# Shaping a minibinder to a DUF4019 protein

The starting design is a 68-residue minibinder with four strands and a helix, modelled against a DUF4019 domain-containing protein from Sphingomonas sp. Leaf339.

Target sequence: MTVRYEVMSLAGVAALLIAGPAAAEPGQYAGALKKMLSETAAGNCPADLMGDRLLAACKEQLPRMRTALVAEGPIKTMTFATAVGQGEERIETYDVTFTKGTTAKWQIGIFQNRKFQVTYSNG

Starting design: DLVDLYRLGNNVFVFHPRGETMVIAVNYEKKSGEMEYYLVRIPAKLVKSEEDKERVAKEILKKLRALE

The binder sits with its strands against a largely β-stranded surface. Its Val3, Leu5 and Val14 gather around target Tyr120, its Tyr37 and Leu39 rest on target Val84, and its Arg18 and Arg41 form salt bridges with target Glu89. Every structure here is computed, and every statement about binding is inferred from those models, with nothing measured.

Each mutant is built on, and compared with, the current lead, which at first is the starting design. All substitutions are in the binder.

## 1. L39R

Binder Leu39, in strand 4, packs against target Val84 and Glu89. With arginine in its place, the mutant is predicted to bind much more weakly and is dropped.

No reliable bound structure emerges. Arginine might seem a good partner for a glutamate, but losing leucine's nonpolar contact with Val84 probably matters more.

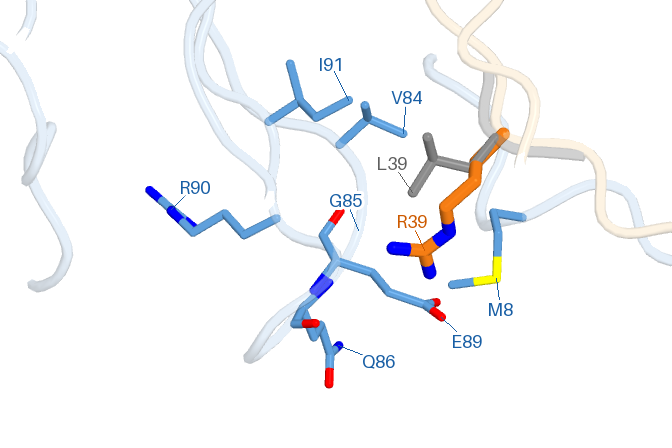
L39R near target Val84, Glu89 and Ile91, with the old side chain in gray, the new one in orange and target residues in blue. Throughout, dashed lines are the polar contacts of just the one model drawn; the text follows the consensus of the predictions, so the two can differ.

## 2. L39R + R41M

The same substitution is paired with methionine at binder position 41, where arginine forms a salt bridge with target Glu89. The pair is expected to hurt badly, and the starting design stays.

Again the binder finds no dependable placement. Removing the neighboring positive charge does not rescue Arg39, and since L39R is damaging alone, the cost of R41M cannot be judged.

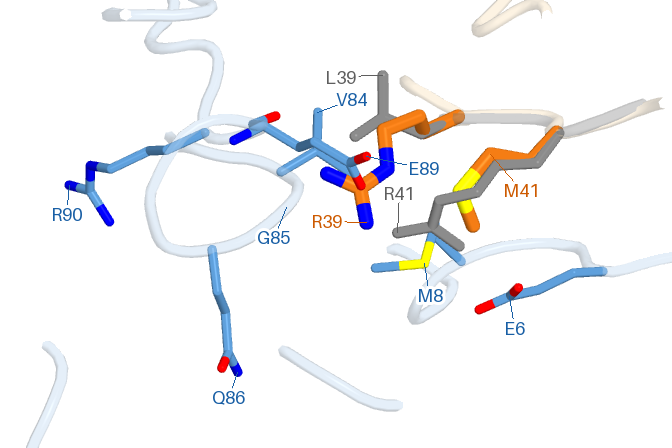
L39R + R41M near target Val84, Gln86 and Glu89.

## 3. N10Y

Binder Asn10 lies in a loop and only grazes target Asn122. Tyrosine here is predicted to weaken binding greatly and is not kept.

The model gives no trustworthy complex, which so slight a contact does not explain. Asparagine adopts turn conformations that are difficult for most residues, so the loop's shape may be at stake.

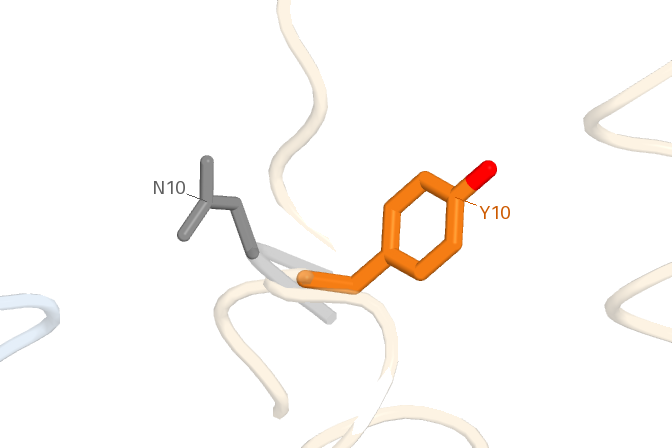
N10Y, with no target residue near enough to be drawn.

## 4. V23K

Binder Val23, in strand 3, makes only glancing contact with target Glu89. The lysine mutant is predicted to bind far more weakly and is set aside.

Its position on the target is uncertain. Valine favors strands and tolerates burial, whereas lysine needs water or a well-placed partner for its charge. A nearby glutamate is apparently not enough.

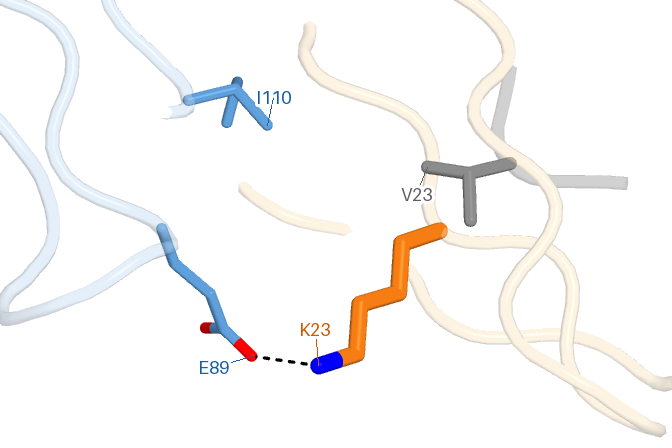
V23K beside target Glu89 and Ile110.

## 5. Y38F + K63E

Binder Tyr38, in strand 4, brushes target Val84, while Lys63, in the helix, has no lasting contact. Together the substitutions are expected to help, and this mutant becomes the current lead.

Phe38 packs against target Leu17 and Ala19, and Glu63 against target Met8, although binder Asp1 loses a hydrogen bond to the backbone of target Ser121. A ring without a hydroxyl plausibly suits the nonpolar pair, but neither substitution is tested alone, so the credit is shared.

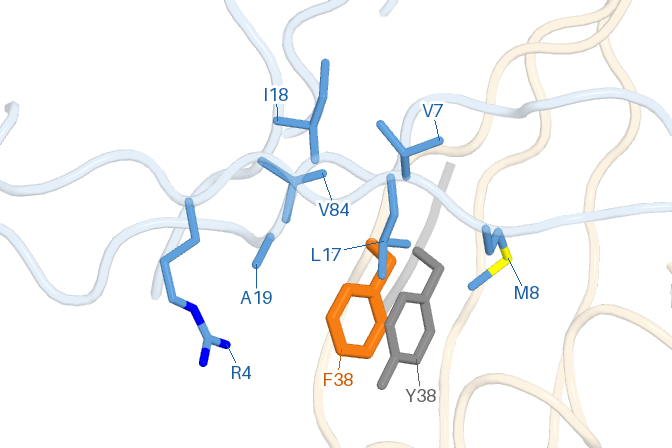
Y38F among target Leu17, Ile18, Ala19 and Val84.

## 6. P43L

Binder Pro43, in strand 4, rests against target Val13. Replacing it with leucine is expected to hurt severely, so proline stays.

No convincing docked arrangement results. Both residues are nonpolar, which suggests that proline's compact ring or its restraint on the backbone is what counts.

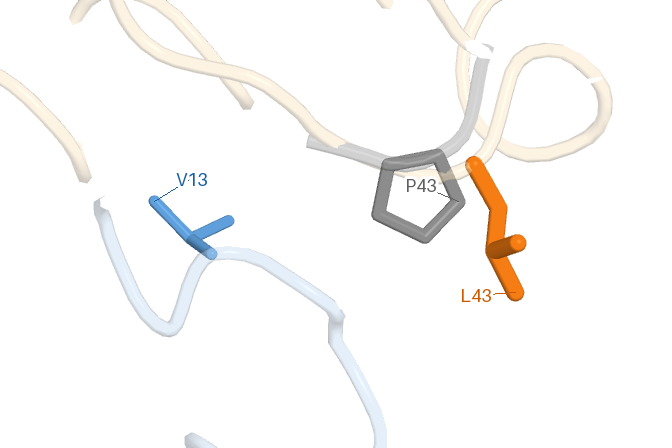
P43L next to target Val13.

## 7. L39I

In the current lead, binder Leu39 touches target Val84 and Glu89, and its backbone hydrogen-bonds to that of target Ile18. The isoleucine mutant is predicted to bind much more weakly and is discarded.

The complex cannot be modelled with confidence. Isoleucine matches leucine in size and polarity but branches closer to the backbone. Taken with L39R, this suggests that the site selects for shape as well as nonpolar character.

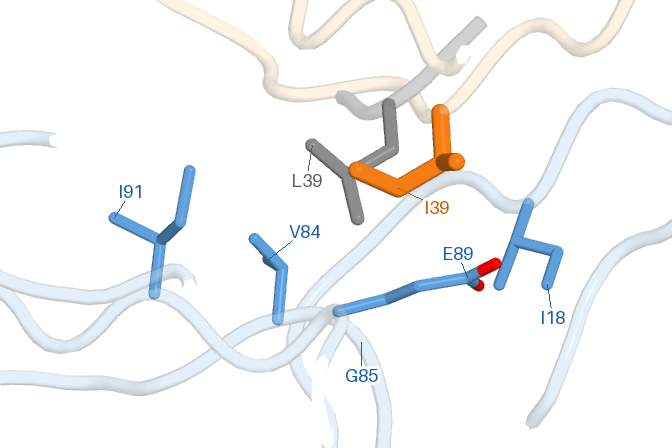
L39I among target Ile18, Val84, Glu89 and Ile91.

## 8. V14A

Binder Val14, in strand 2, lies against target Tyr120. Trimming it to alanine is expected to hurt, and valine is retained.

Ala14 still reaches Tyr120, and binder Val12 and Asn27 gain contacts with that residue, while binder Leu64 loses target Leu17. The neighbors seem unable to make up for a smaller side chain that is also less suited to a strand.

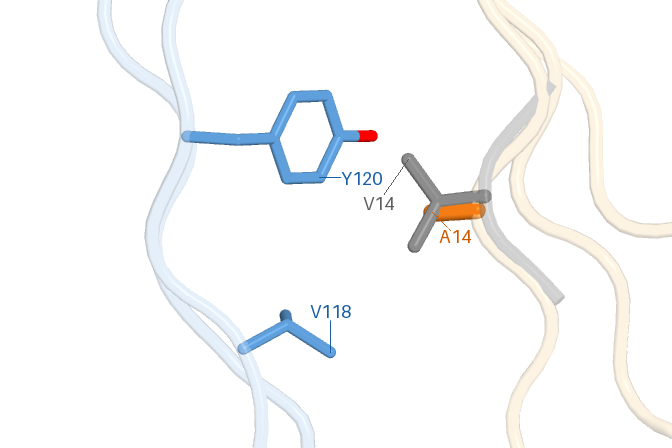
V14A beside target Val118 and Tyr120.

## 9. D1N

The binder's first residue, Asp1, makes a backbone hydrogen bond with target Gln61. With asparagine there, the mutant is predicted to bind more tightly and takes over as the current lead.

Asn1 keeps that bond and restores one to the backbone of target Ser121. Its neutral amide can both donate and accept hydrogen bonds, which may suit this spot better than a carboxylate.

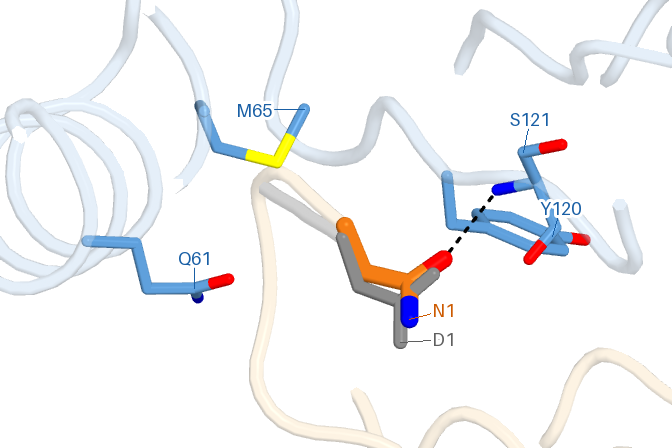
D1N near target Gln61, Met65 and Ser121.

## 10. V14A + L67M

Alanine again replaces binder Val14 against target Tyr120, and methionine replaces Leu67, a helix residue touching target Glu6. Binding is predicted to be weaker, and neither substitution is kept.

Ala14 still meets Tyr120, but Met67 finds no stable partner, and binder Leu64 again loses target Leu17. The result resembles V14A alone, so methionine offers no evident compensation.

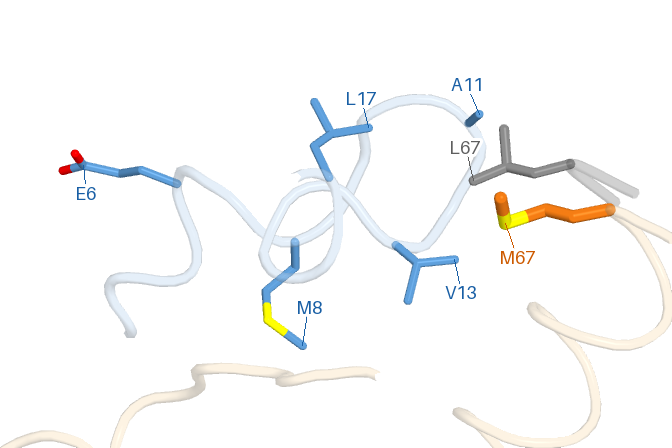
L67M near target Glu6, Met8 and Leu17.

## 11. L46I

Binder Leu46 packs against target Val13 from a loop. Isoleucine is expected to make no real difference, so the current lead stands.

Ile46 keeps the contact, while a hydrogen bond to target Asn122 passes from binder Asn27 to Arg7. This loop seems to accommodate a change in branching that strand position 39 does not.

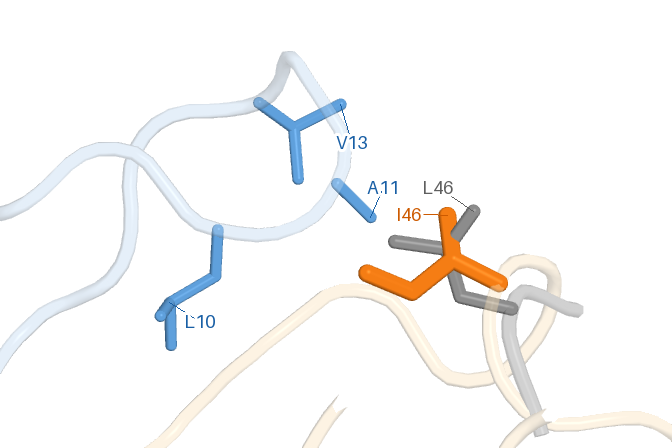
L46I beside target Leu10, Ala11 and Val13.

## 12. A25F

Binder Ala25, in strand 3, scarcely reaches target Ile91 and Tyr120. Phenylalanine here is expected to help, and the mutant becomes the current lead.

The ring packs against target Val84, Glu89, Arg90, Ile91 and Ile110, probably filling a largely nonpolar space that alanine leaves empty. The binder's N-terminus also rearranges. Its Val3 meets target Ile110 and Gln117, and its Asp4 forms a salt bridge with target Arg53, while Asn1 gives up its hydrogen bonds.

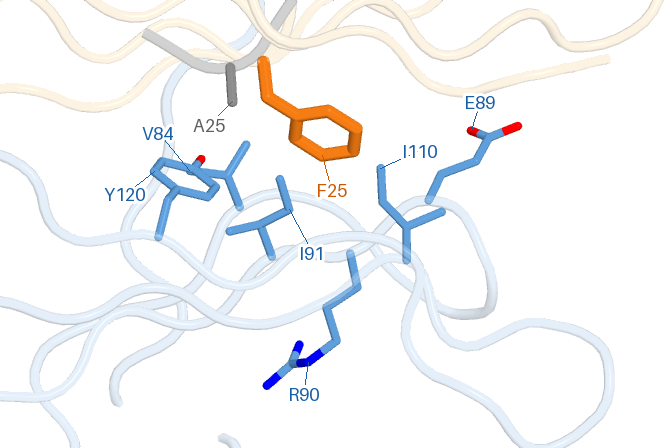
A25F among target Val84, Glu89, Arg90, Ile91 and Ile110.

## 13. D4K

Lysine reverses the charge of binder Asp4, the strand 1 partner of target Arg53. This mutant is predicted to bind far more weakly and is not carried forward.

Lys4 has no consistent contact, and binder Val3 leaves target Ile110 and Gln117, though the first two residues regain some earlier contacts. Exchanging attraction to Arg53 for repulsion is the likely cause.

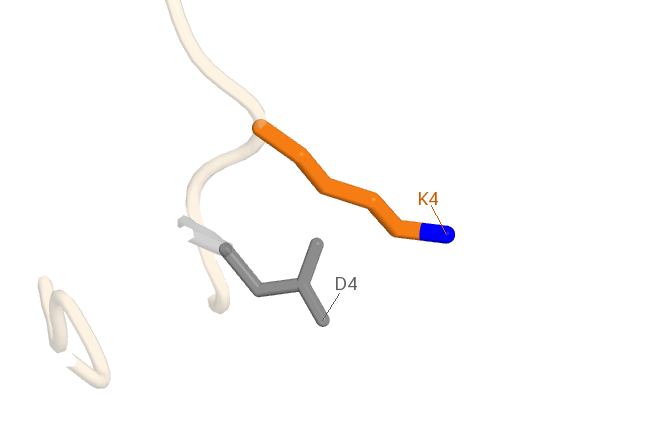
D4K, with no target residue within drawing range.

## 14. F38Y + L39R

Binder Phe38, on target Leu17 and Ala19, reverts to tyrosine, and arginine replaces Leu39, which touches target Val84 and the Ile18 backbone. A large loss of binding is predicted, and both are dropped.

No reliable complex forms in the model. L39R has the same effect by itself in the starting design, so this mutant says little about the tyrosine hydroxyl.

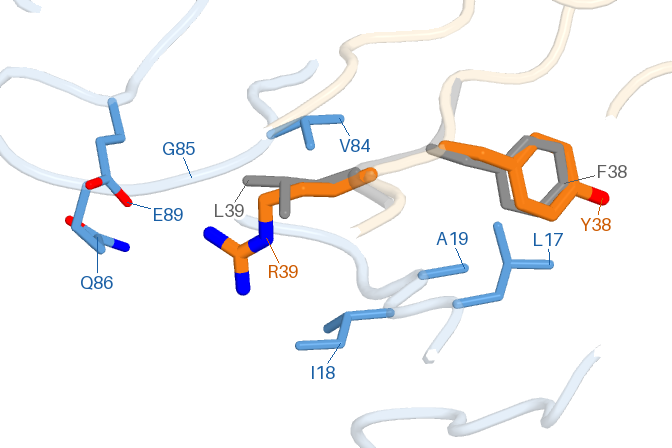
F38Y + L39R near target Leu17, Ile18, Ala19 and Val84.

## 15. H16L

Binder His16, in strand 2, hydrogen-bonds to the backbone of target Glu88 and packs against target Glu89 and Ile110. Leucine is expected to hurt considerably, so histidine stays.

Leu16 touches target Ile110 and Val118 but leaves the glutamates, and binder Val3 and Leu5 lose their packing. Leucine's side chain cannot hydrogen-bond, but the wider rearrangement may matter more than that one bond.

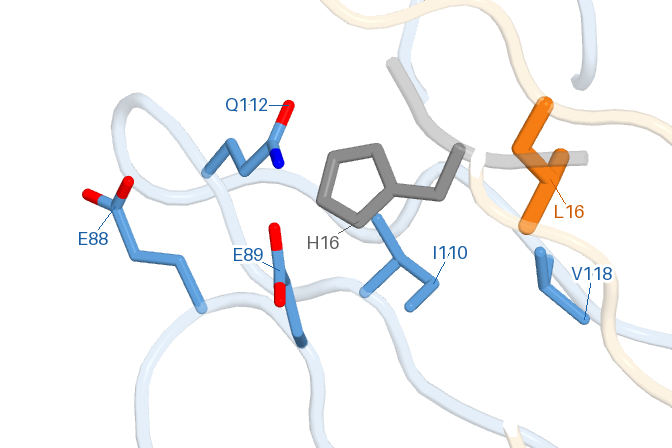
H16L among target Glu88, Glu89, Ile110 and Val118.

## 16. V40S

Binder Val40, in strand 4, packs against target Leu17. With serine, the design is predicted to bind much more weakly, and valine is kept.

Ser40 makes no persistent contact, and the binder shifts on the target. A small polar residue probably covers Leu17 poorly and may loosen the strand between positions 39 and 41, whose backbones both bond to the target.

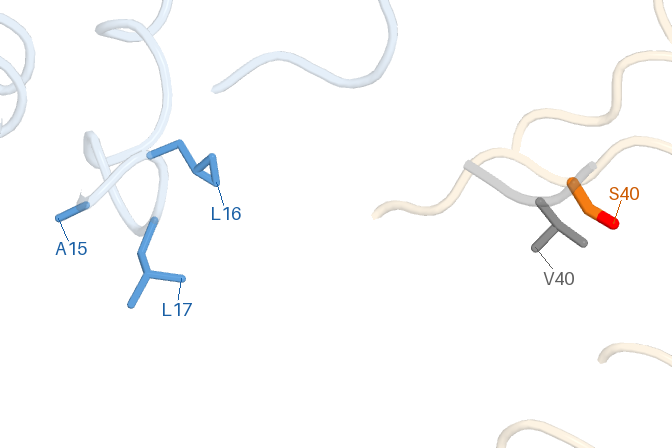
V40S beside target Ala15, Leu16 and Leu17.

## 17. V12I + H16L

Isoleucine replaces binder Val12, a strand 2 residue on target Tyr120, and leucine again replaces His16 beside target Glu88, Glu89 and Ile110. Predicted binding is essentially unchanged, and the current lead remains.

Ile12 touches target Tyr120 and Asn122, while Leu16 this time holds Glu89 as well as Ile110. V12I appears to offset the cost of H16L, perhaps by steadying the strand. The histidine's hydrogen bond is therefore dispensable in this setting.

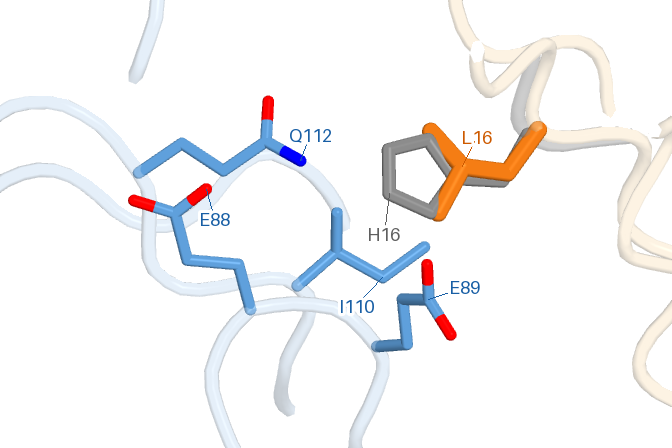
H16L near target Glu88, Glu89, Ile110 and Gln112.

## 18. F25P

Proline replaces binder Phe25, whose ring lies among target Val84, Ile91, Ile110 and their neighbors. The substitution is expected to hurt greatly and is discarded.

The model yields no credible placement. Even alanine supports a complex here, so lost bulk is unlikely to be the whole reason. Proline lacks a backbone NH and probably disrupts strand 3.

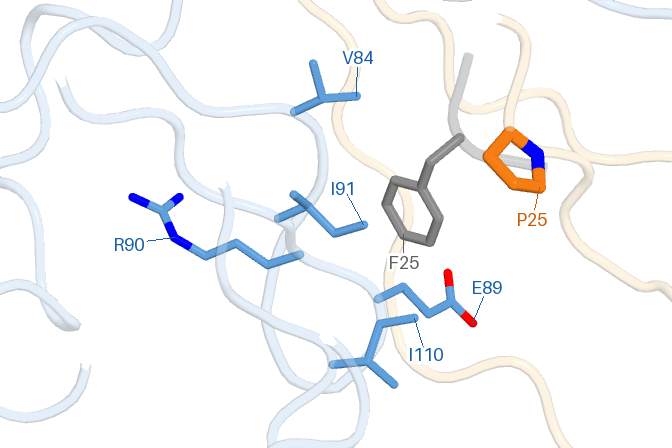
F25P among target Val84, Glu89, Ile91 and Ile110.

## 19. D4K + V12I

Lysine replaces binder Asp4, paired with target Arg53, and isoleucine replaces Val12 on target Tyr120. The mutant is predicted to bind more weakly and is not adopted.

Ile12 stays on Tyr120, but the salt bridge is gone and binder Arg7 loses its bond to the target Ser121 backbone. The loss is milder than with D4K alone, again suggesting that V12I cushions damage, although it is never tested by itself.

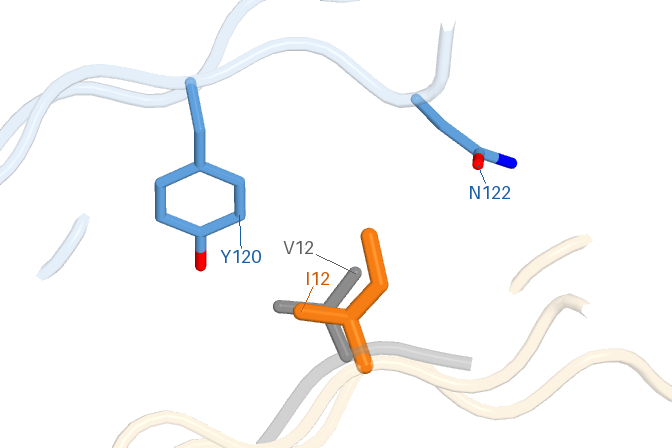
V12I beside target Tyr120 and Asn122.

## The best design

Mutant 12 is the best overall, carrying D1N + A25F + Y38F + K63E. It is predicted to bind far more tightly than the starting design, and its interface is modelled with confidence.

Final sequence: NLVDLYRLGNNVFVFHPRGETMVIFVNYEKKSGEMEYFLVRIPAKLVKSEEDKERVAKEILKELRALE

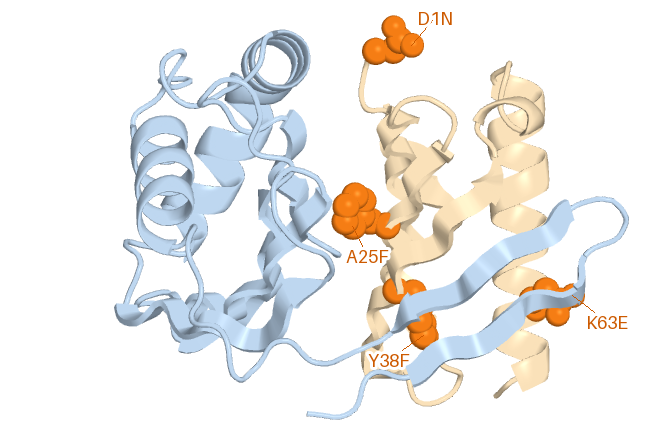
The final complex, with the target in pale blue, the binder in pale orange and the substituted side chains as orange spheres.

## What this target wants

The predictions favor a large aromatic side chain at binder position 25, set among target Val84, Ile91 and Ile110. They also favor an intact strand 4, with Leu39 on target Val84, Val40 on target Leu17, and the backbones of Leu39 and Arg41 bonded to target Ile18 and Leu16. Phe38 and Glu63 are favored as a pair, reaching target Leu17, Ala19, Met8 and Leu10.

Target Tyr120 is best covered by aliphatic residues, with Leu5, valine or possibly isoleucine at position 12, and valine rather than alanine at 14. Around these nonpolar patches, the favored design sets binder Asp4 against target Arg53, and binder Arg18 and Arg41 against the glutamates at target positions 88 and 89. Histidine is the safer choice at binder position 16. Asn1 is expected to help when introduced, though its bonds do not persist, and position 46 accepts leucine or isoleucine.

The predictions disfavor lysine at binder positions 4 and 23, arginine or isoleucine at 39, serine at 40 and proline at 25. They also disfavor tyrosine for Asn10 and leucine for Pro43, residues that touch little of the target but may hold the binder in shape.